Client: The target is a molluscan late endosomal/lysosomal adaptor and MAPK and MTOR activator 5. The site spans its N-terminal helix, a neighbouring sheet and nearby loops, and my binder is an antibody Fv.

Target sequence: MEKSLEKHLEETFKIPGVSGIICTDEQGLCLASKGVSNSNCSGSIASVAQQAEHLRKTSNSPSIYIESENGNLLIGRRENITMAIFKSD

Starting Fv: VH: QVQLQQSGPRLVRPSQTLSLTCAISGDSISGNFTAWSWIRQSPSRGLEWLGRTFLSSKWYNDYAVSVKSRITVNPDTSRNQFTLQLNSVTPEDTALYYCAREVFLVFNFVIDYWGQGTLVTVSS VL: QSALTQPASVSGSPGQSITISCTGTSSNMGFFNHVSWYQQHPDKAPKVLLYDDSKVPSGVSSRFSGSKSGNTASLTISGLQAEDQADYHCSSQGSGHTFVFGGGTKLTVL

Computed backbone of the complex, before any changes:
């Protein structure tokens, strides 16, 4: 699992424009990260993903897109894993 | 409703360039977290993903290793369309060509819309 | 030749359930090599049937379900209907988020 997760992060990090990745468990514990100088936001990322599921009550977890002038953030969940993708553009 | 409408020549001679166009309606080619790709289908090889273009800080491409030296996928934002160019074709490039939209869903890309298909024959 | 292995054909009678397999290797069918399934009727473009191993898009019947275990993904069609007669393709993401496909399975409804 850990080797598979690290390989996946490496491949995703190679997508142009991706500047960082954080992967958390259900409680917001950082399982792996890449390209980020501070992963202290992993708890907030997991909490955002959990609250978003309450908004739509669907069988598929929603994707969350946060846009700002300093970068974009995409958050999603699958099987108790939360992943956040930071894009510099 | 997203729709992808293909156009282009259906017969190409060996050694020439195969060129196809895909027009997008119901979505913008410049959307976040989308990519625009070409896939082909032949009886001998089945479905084969060729490559994509997508917008990040600029337009980027990813190409399948098998065609990387011969392929170009170009966006045309003013016409909301994208093109395939495949150079130096041989009869092995005869196939049904599809354009497609891909969406990035955090963990992976998913192909969610396909064009109608264009059968391109490479023959003398 | 195909990166993913599917049976060439399967058949079933109306009302039955059938399963189509799609097998790869640890490098293209692991935990993060998410699987999609496409339905293709004759002379039509493929259309997405399942994504992320088991998720069903809006507008697709709940009779379609998917799973993945080890290096094998499965598409199950319950309550088989005549309109389910089509070709079915699996795909997964290969190295660098490229796509690889199975050879396709022709489903015949008897």
């Amino acid at each position: 699992m850990e080797k598979s997760l690290e390989k996946h992060l490496e491949e995703t990090f190679k997508i142009p424009g991706v500047s960082g990745i954080i992967c958390t468990d259900e409680q917001g514990l950082c399982l792996a990260s890449k390209g980020v100088s501070n992963s202290n936001c992993s708890g907030s990322i997991a909490s955002v993903a959990q609250q978003a599921e309450h908004l739509r009550k669907t069988s598929n977890s929603p994707s969350i897109y946060i846009e700002s002038e300093n970068g974009n953030l995409l958050i999603g969940r699958r099987e108790n894993i939360t992943m956040a993708i930071f894009k510099s553009d | 409703q997203v729709q992808l409408q293909q156009s282009g020549p259906r017969l190409v001679r060996p050694s020439q360039t195969l060129s196809l166009t895909c027009a997008i309606s119901g979505d913008s080619i410049s959307g976040n977290f989308t990519a625009w790709s070409w896939i082909r289908q032949s009886p001998s090889r089945g479905l084969e993903w060729l490559g994509r273009t997508f917008l990040s800080s600029k337009w980027y491409n990813d190409y399948a290793v098998s065609v990387k030296s011969r392929i170009t996928v170009n966006p045309d934002t003013s016409r909301n369309q994208f093109t395939l160019q495949l150079n130096s074709v041989t009869p092995e490039d005869t196939a049904l060509y599809y354009c497609a939209r891909e969406v990035f869903l955090v963990f992976n890309f998913v192909i969610d819309y396909w064009g109608q298909g264009t059968l391109v024959t490479v023959s003398s | 030749q195909s990166a993913l292995t599917q049976p060439a054909s399967v058949s079933g009678s109306p009302g039955q359930s059938i399963t189509i397999s799609c097998t790869g290797t640890s490098s293209n069918m692991g935990f993060f090599n998410h699987v999609s399934w496409y339905q293709q009727h004759p002379d039509k473009a493929p259309k997405v049937l399942l994504y992320d191993d088991s998720k069903v898009p809006s507008g697709v019947s709940s009779r379609f379900s998917g799973s993945k275990s080890g290096n094998t993904a499965s598409l199950t069609i319950s309550g088989l209907q005549a309109e389910d007669q089509a070709d079915y393709h699996c795909s997964s993401q290969g190295s660098g988020h490229t796509f690889v496909f199975g050879g396709g399975t022709k489903l015949t409804v008897l």

Consultant: Every structure and outcome here is computed, and none rests on a binding measurement. Numbering runs sequentially along each chain and follows no antibody scheme. Each step is compared with the parent sequence, the best design up to that point.

Client: What does light-chain G96N do in CDR-L3?

Consultant: Predicted binding is much stronger. Glycine only grazes Glu11 on the target's helix, whereas Asn96 hydrogen-bonds to it through its own backbone, perhaps because the loop settles differently. Heavy-chain Phe104 and Val106 also gain contacts with the sheet. The mutation joins the parent sequence.

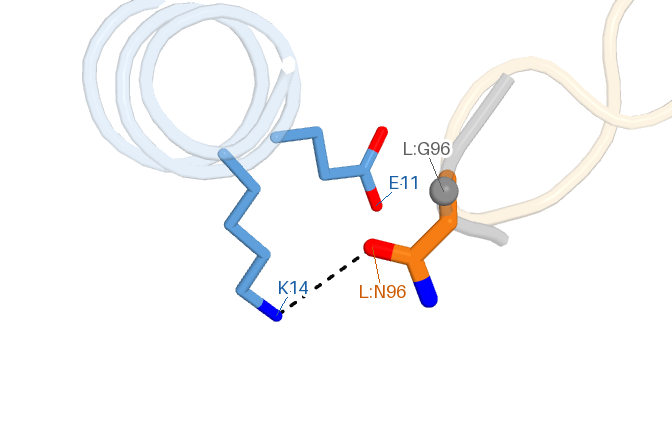
Light-chain G96N beside target Glu11 and Lys14, with the old side chain gray, the new one orange and target residues blue. These views use one predicted model apiece and draw its polar contacts as dashes; the description keeps to bonds found in a majority of the models.

Client: And heavy-chain V106F, in CDR-H3?

Consultant: It is predicted to diminish binding. Valine nestles against target Leu74, Ile75, Gly76, Met83 and Ile85. Phenylalanine keeps Met83 but shifts toward Arg77, Arg78 and Ile81, suggesting that the ring is too big for valine's place. Valine stays.

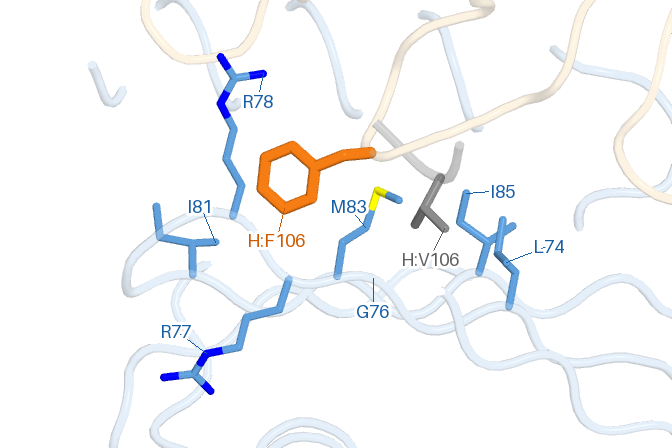
Heavy-chain V106F among target Leu74, Arg78, Met83 and Ile85.

Client: What about heavy-chain F104N, in the same loop?

Consultant: This is predicted to be severely damaging. Phe104 bridges target Ile15, Leu74 and Ile85, a hydrophobic patch that probably suits a small amide poorly. The variant cannot be placed reliably, so its contacts are unknown.

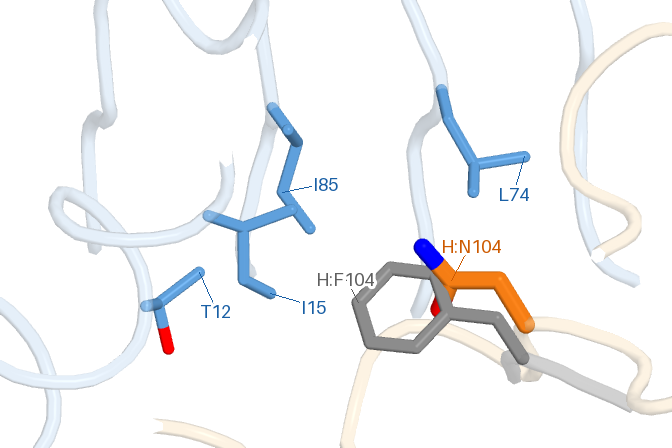
Heavy-chain F104N with target Ile15, Leu74 and Ile85.

Client: How does light-chain N96R fare?

Consultant: Predicted binding is much weaker. Although its charge complements target Glu11, arginine hardly reaches that residue, and the backbone hydrogen bond disappears. Asn96 is retained.

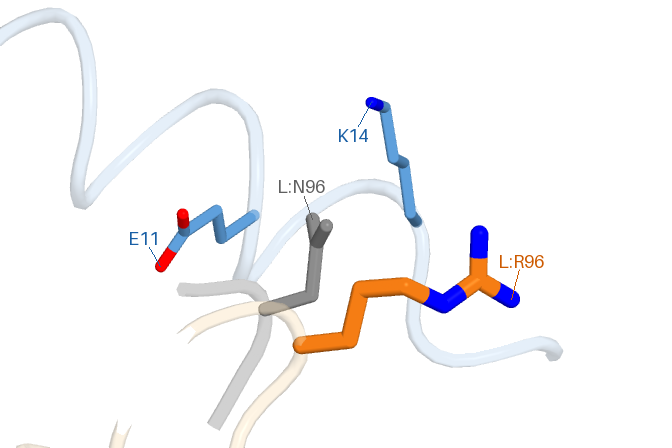
Light-chain N96R near target Glu11 and Lys14.

Client: What happens with heavy-chain V106S?

Consultant: It is predicted to be strongly deleterious. Serine still touches target Leu74 and hydrogen-bonds to the Gly76 backbone, but gives up Ile75, Met83 and Ile85. A polar bond apparently cannot replace that nonpolar fit.

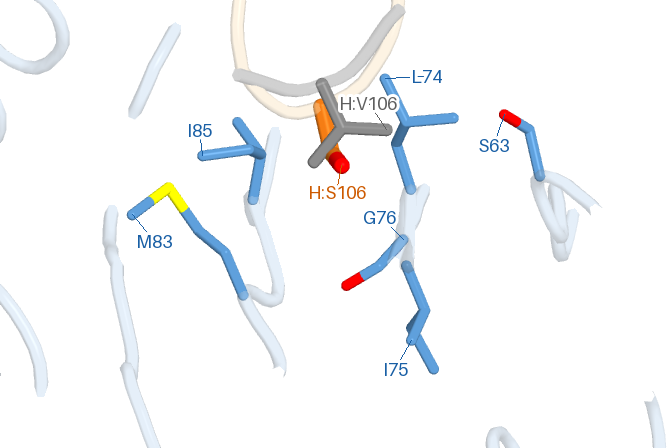
Heavy-chain V106S with target Leu74, Gly76, Met83 and Ile85.

Client: And its neighbour, heavy-chain L105V?

Consultant: Predicted binding is weaker. Both residues merely brush target Ser63 and Arg78, so direct contacts explain little. Heavy-chain Phe107 and light-chain Asn96 lose backbone hydrogen bonds to the target's helix, possibly reflecting a change in loop shape.

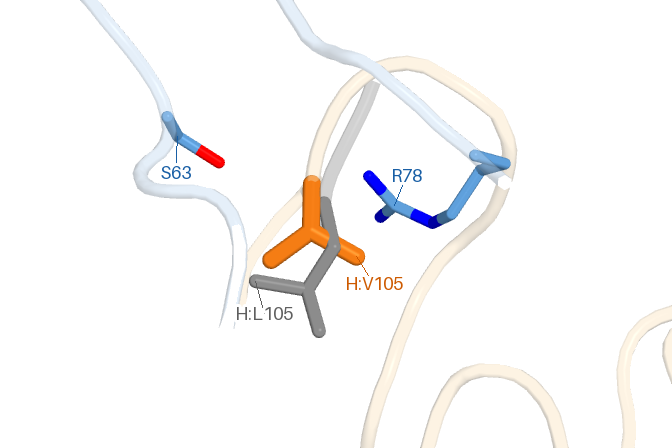
Heavy-chain L105V near target Ser63 and Arg78.

Client: What does light-chain H97N do in CDR-L3?

Consultant: It is predicted to diminish binding sharply. Histidine rests against target Glu11 and Ile15 and hydrogen-bonds to Thr12. Asparagine keeps Ile15 and bonds to the Glu11 backbone instead, probably covering the helix less well than a ring.

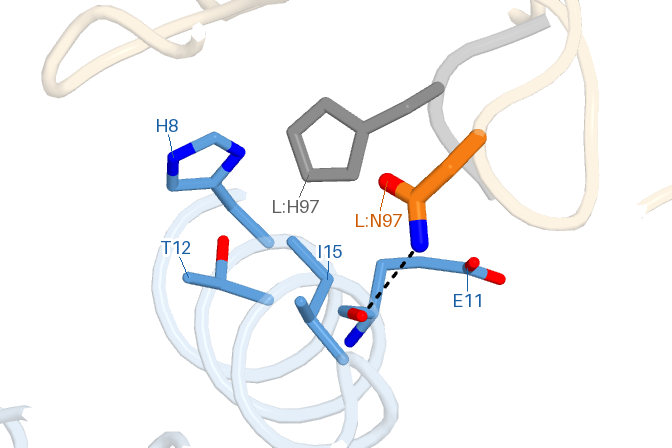
Light-chain H97N beside target Glu11, Thr12 and Ile15.

Client: What about light-chain F31R and H34F together, in CDR-L1?

Consultant: The pair is predicted to be beneficial. Position 31 trades contact with target Ile81 for salt bridges to Glu2 and Glu79 and a hydrogen bond to Asn80. Phe34 lies against target Arg78 as histidine does, but without the hydrogen bond. Both mutations are carried forward, though neither can be credited alone.

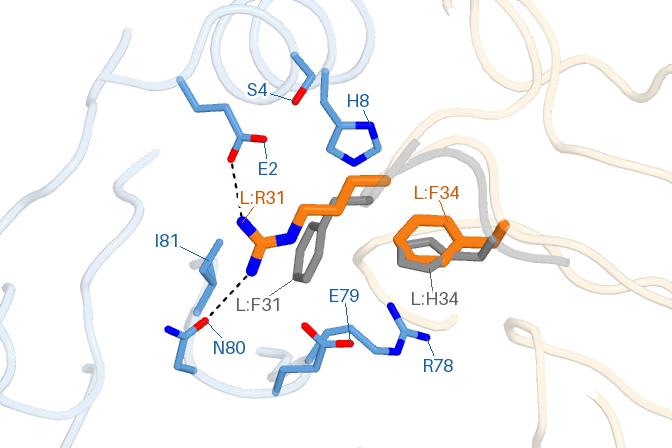
Light-chain F31R and H34F with target Glu2, Arg78, Glu79, Asn80 and Ile81.

Client: And heavy-chain S57H, in CDR-H2?

Consultant: It is predicted to be neutral. Serine touches target Asp89 and makes a backbone hydrogen bond to it, while histidine only skims Gly17 and Asp89. That contact seems dispensable, but the parent sequence keeps serine.

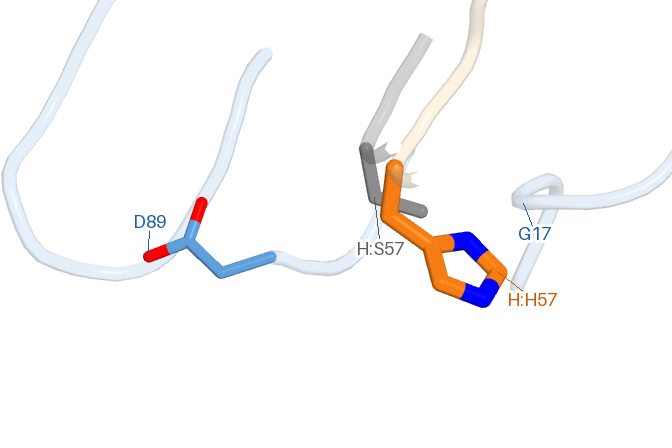
Heavy-chain S57H near target Gly17 and Asp89.

Client: Suppose heavy-chain Y60R in CDR-H2 comes with light-chain F32L in CDR-L1?

Consultant: Predicted binding is far weaker. Tyr60 leans on target Pro16, whereas arginine scarcely meets Lys14. Phe32 covers target Ser4, Leu5, His8 and Ile81; leucine keeps only Leu5 and adds Lys3. Losing either ring could be responsible, and this step cannot separate them.

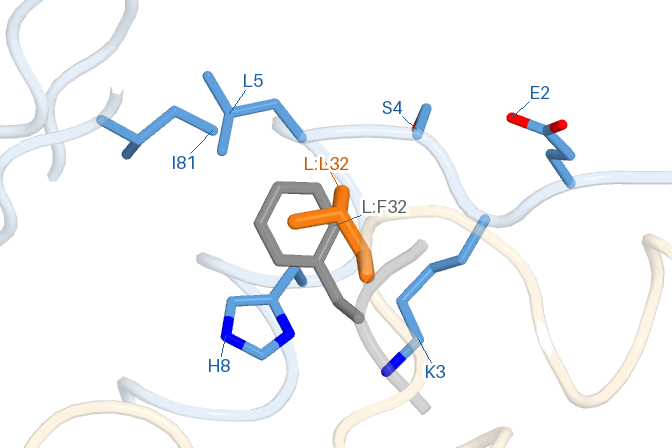
Light-chain F32L with target Lys3, Ser4, Leu5, His8 and Ile81.

Client: How about light-chain H97F?

Consultant: It is predicted to boost binding. Histidine's hydrogen bond to target Thr12 goes, but phenylalanine spreads across His8, Glu11, Thr12 and Ile15. Together with the asparagine variant, this suggests that broad contact matters more here than hydrogen bonding. Phe97 enters the parent sequence.

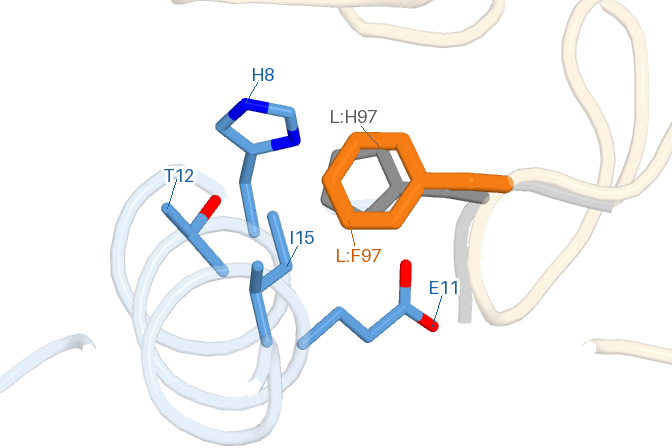
Light-chain H97F beside target His8, Glu11, Thr12 and Ile15.

Client: What does heavy-chain S57K do?

Consultant: It is predicted to be tolerated, with no clear gain. Lysine touches target Asp89 but loses serine's backbone hydrogen bond and forms no salt bridge. Serine remains.

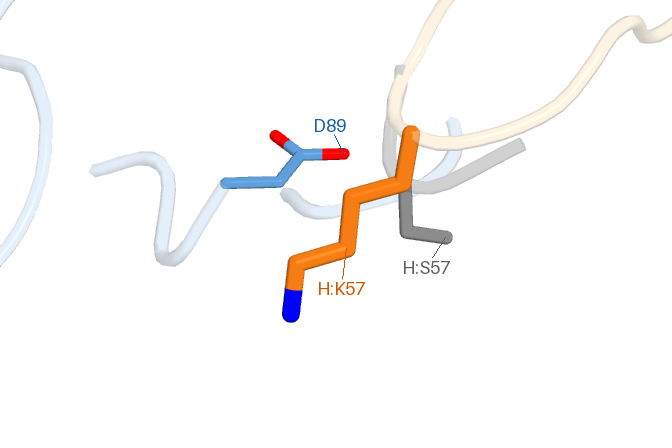
Heavy-chain S57K beside target Asp89.

Client: And heavy-chain F33N in CDR-H1 with light-chain K55Y in CDR-L2?

Consultant: Predicted binding is about the same. Asn33 keeps target Tyr65 but loses Leu74. Tyr55 has less contact with target Asn60 than lysine, yet removes a positive charge near Arg78. The effects may cancel or may both be small, and neither mutation is kept.

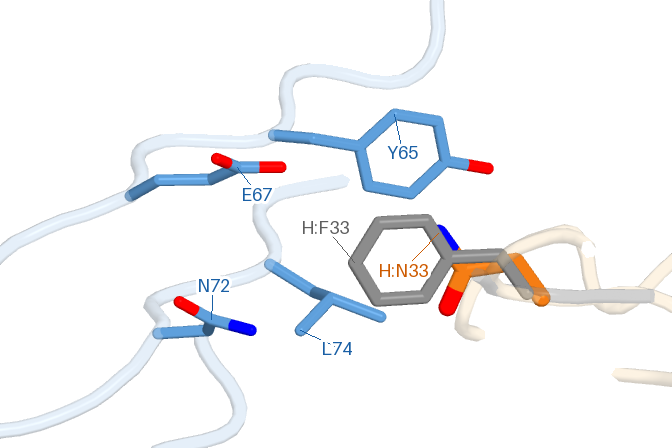
Heavy-chain F33N with target Tyr65 and Leu74.

Client: What about light-chain Q93R, in CDR-L3?

Consultant: It is predicted to be deleterious. Glutamine has no lasting target contact, and arginine gains a salt bridge to Glu11. However, heavy-chain Phe107 loses its hydrogen bond to target His8 and its contact with Ile81, which may outweigh that gain.

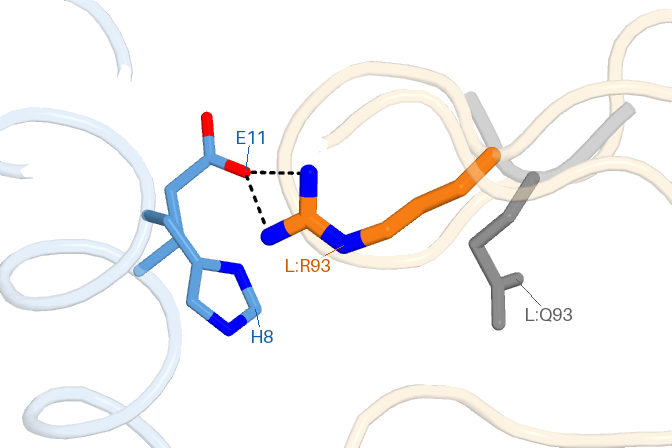
Light-chain Q93R near target His8 and Glu11.

Client: How does light-chain N33S fare, in CDR-L1?

Consultant: Predicted binding is much weaker. Neither residue engages the target steadily, so direct contacts give no explanation. Light-chain Asn96 loses its bond to target Glu11, hinting that Asn33 supports the neighbouring loop.

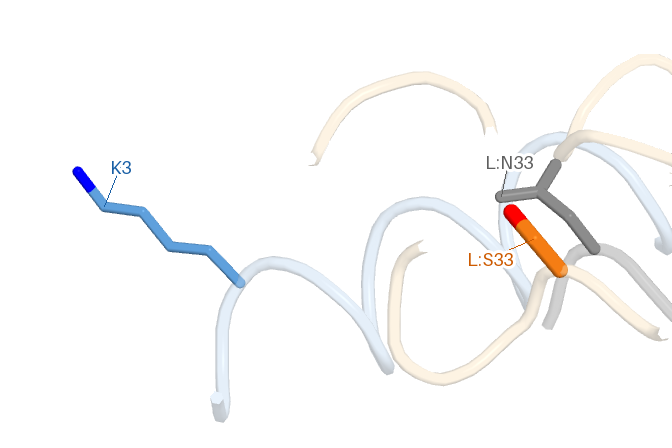
Light-chain N33S with target Lys3.

Client: And heavy-chain F104L?

Consultant: It is predicted to be highly damaging. Leucine retains target Ile15 but loses Leu74, Ile85 and the backbone hydrogen bond to Tyr65. Hydrophobicity alone seems insufficient without the ring's reach.

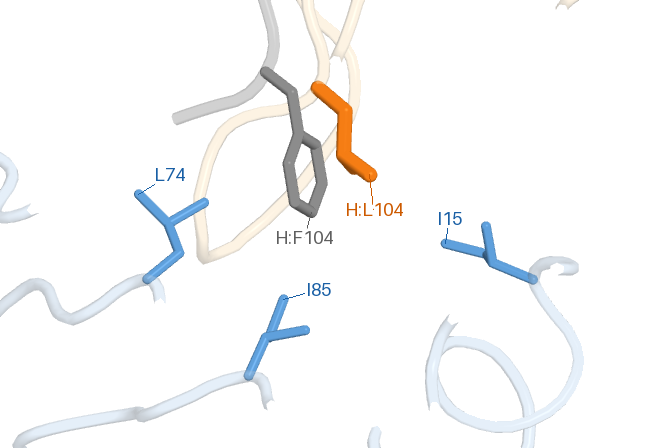
Heavy-chain F104L among target Ile15, Leu74 and Ile85.

Client: Which design comes out best?

Consultant: The one carrying light-chain F31R, H34F, G96N and H97F, with predicted binding much stronger than the starting Fv's and a confidently modelled interface.

Its sequence: VH: QVQLQQSGPRLVRPSQTLSLTCAISGDSISGNFTAWSWIRQSPSRGLEWLGRTFLSSKWYNDYAVSVKSRITVNPDTSRNQFTLQLNSVTPEDTALYYCAREVFLVFNFVIDYWGQGTLVTVSS VL: QSALTQPASVSGSPGQSITISCTGTSSNMGRFNFVSWYQQHPDKAPKVLLYDDSKVPSGVSSRFSGSKSGNTASLTISGLQAEDQADYHCSSQGSNFTFVFGGGTKLTVL

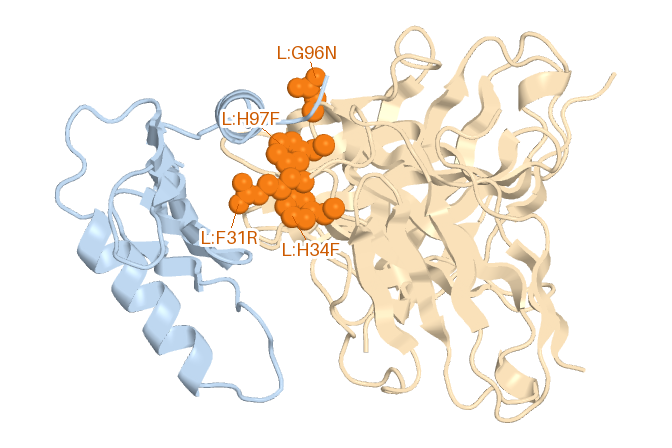
The final complex, with the target pale blue, the binder pale orange and side chains that differ from the start as orange spheres.

Client: So what does this target want from a binder?

Consultant: The predictions favor a hydrophobic CDR-H3 against the sheet: heavy-chain Phe104 spanning target Ile15, Leu74 and Ile85, compact Val106 beside Gly76, and Phe107 by Ile81 and Met83. Along the helix they favor rings at light-chain 97 and probably 32, with Asn96 bonding to target Glu11. Light-chain Arg31 and Phe34 are favored as a pair, although the Arg31 salt bridges do not persist in the final model. Heavy-chain 57 is permissive.

They disfavor shrinking heavy-chain Phe104, making Val106 bulky or polar, and adding a salt bridge at the expense of existing contacts. They also caution against treating heavy-chain Leu105 or light-chain Asn33 as expendable just because they touch the target so little.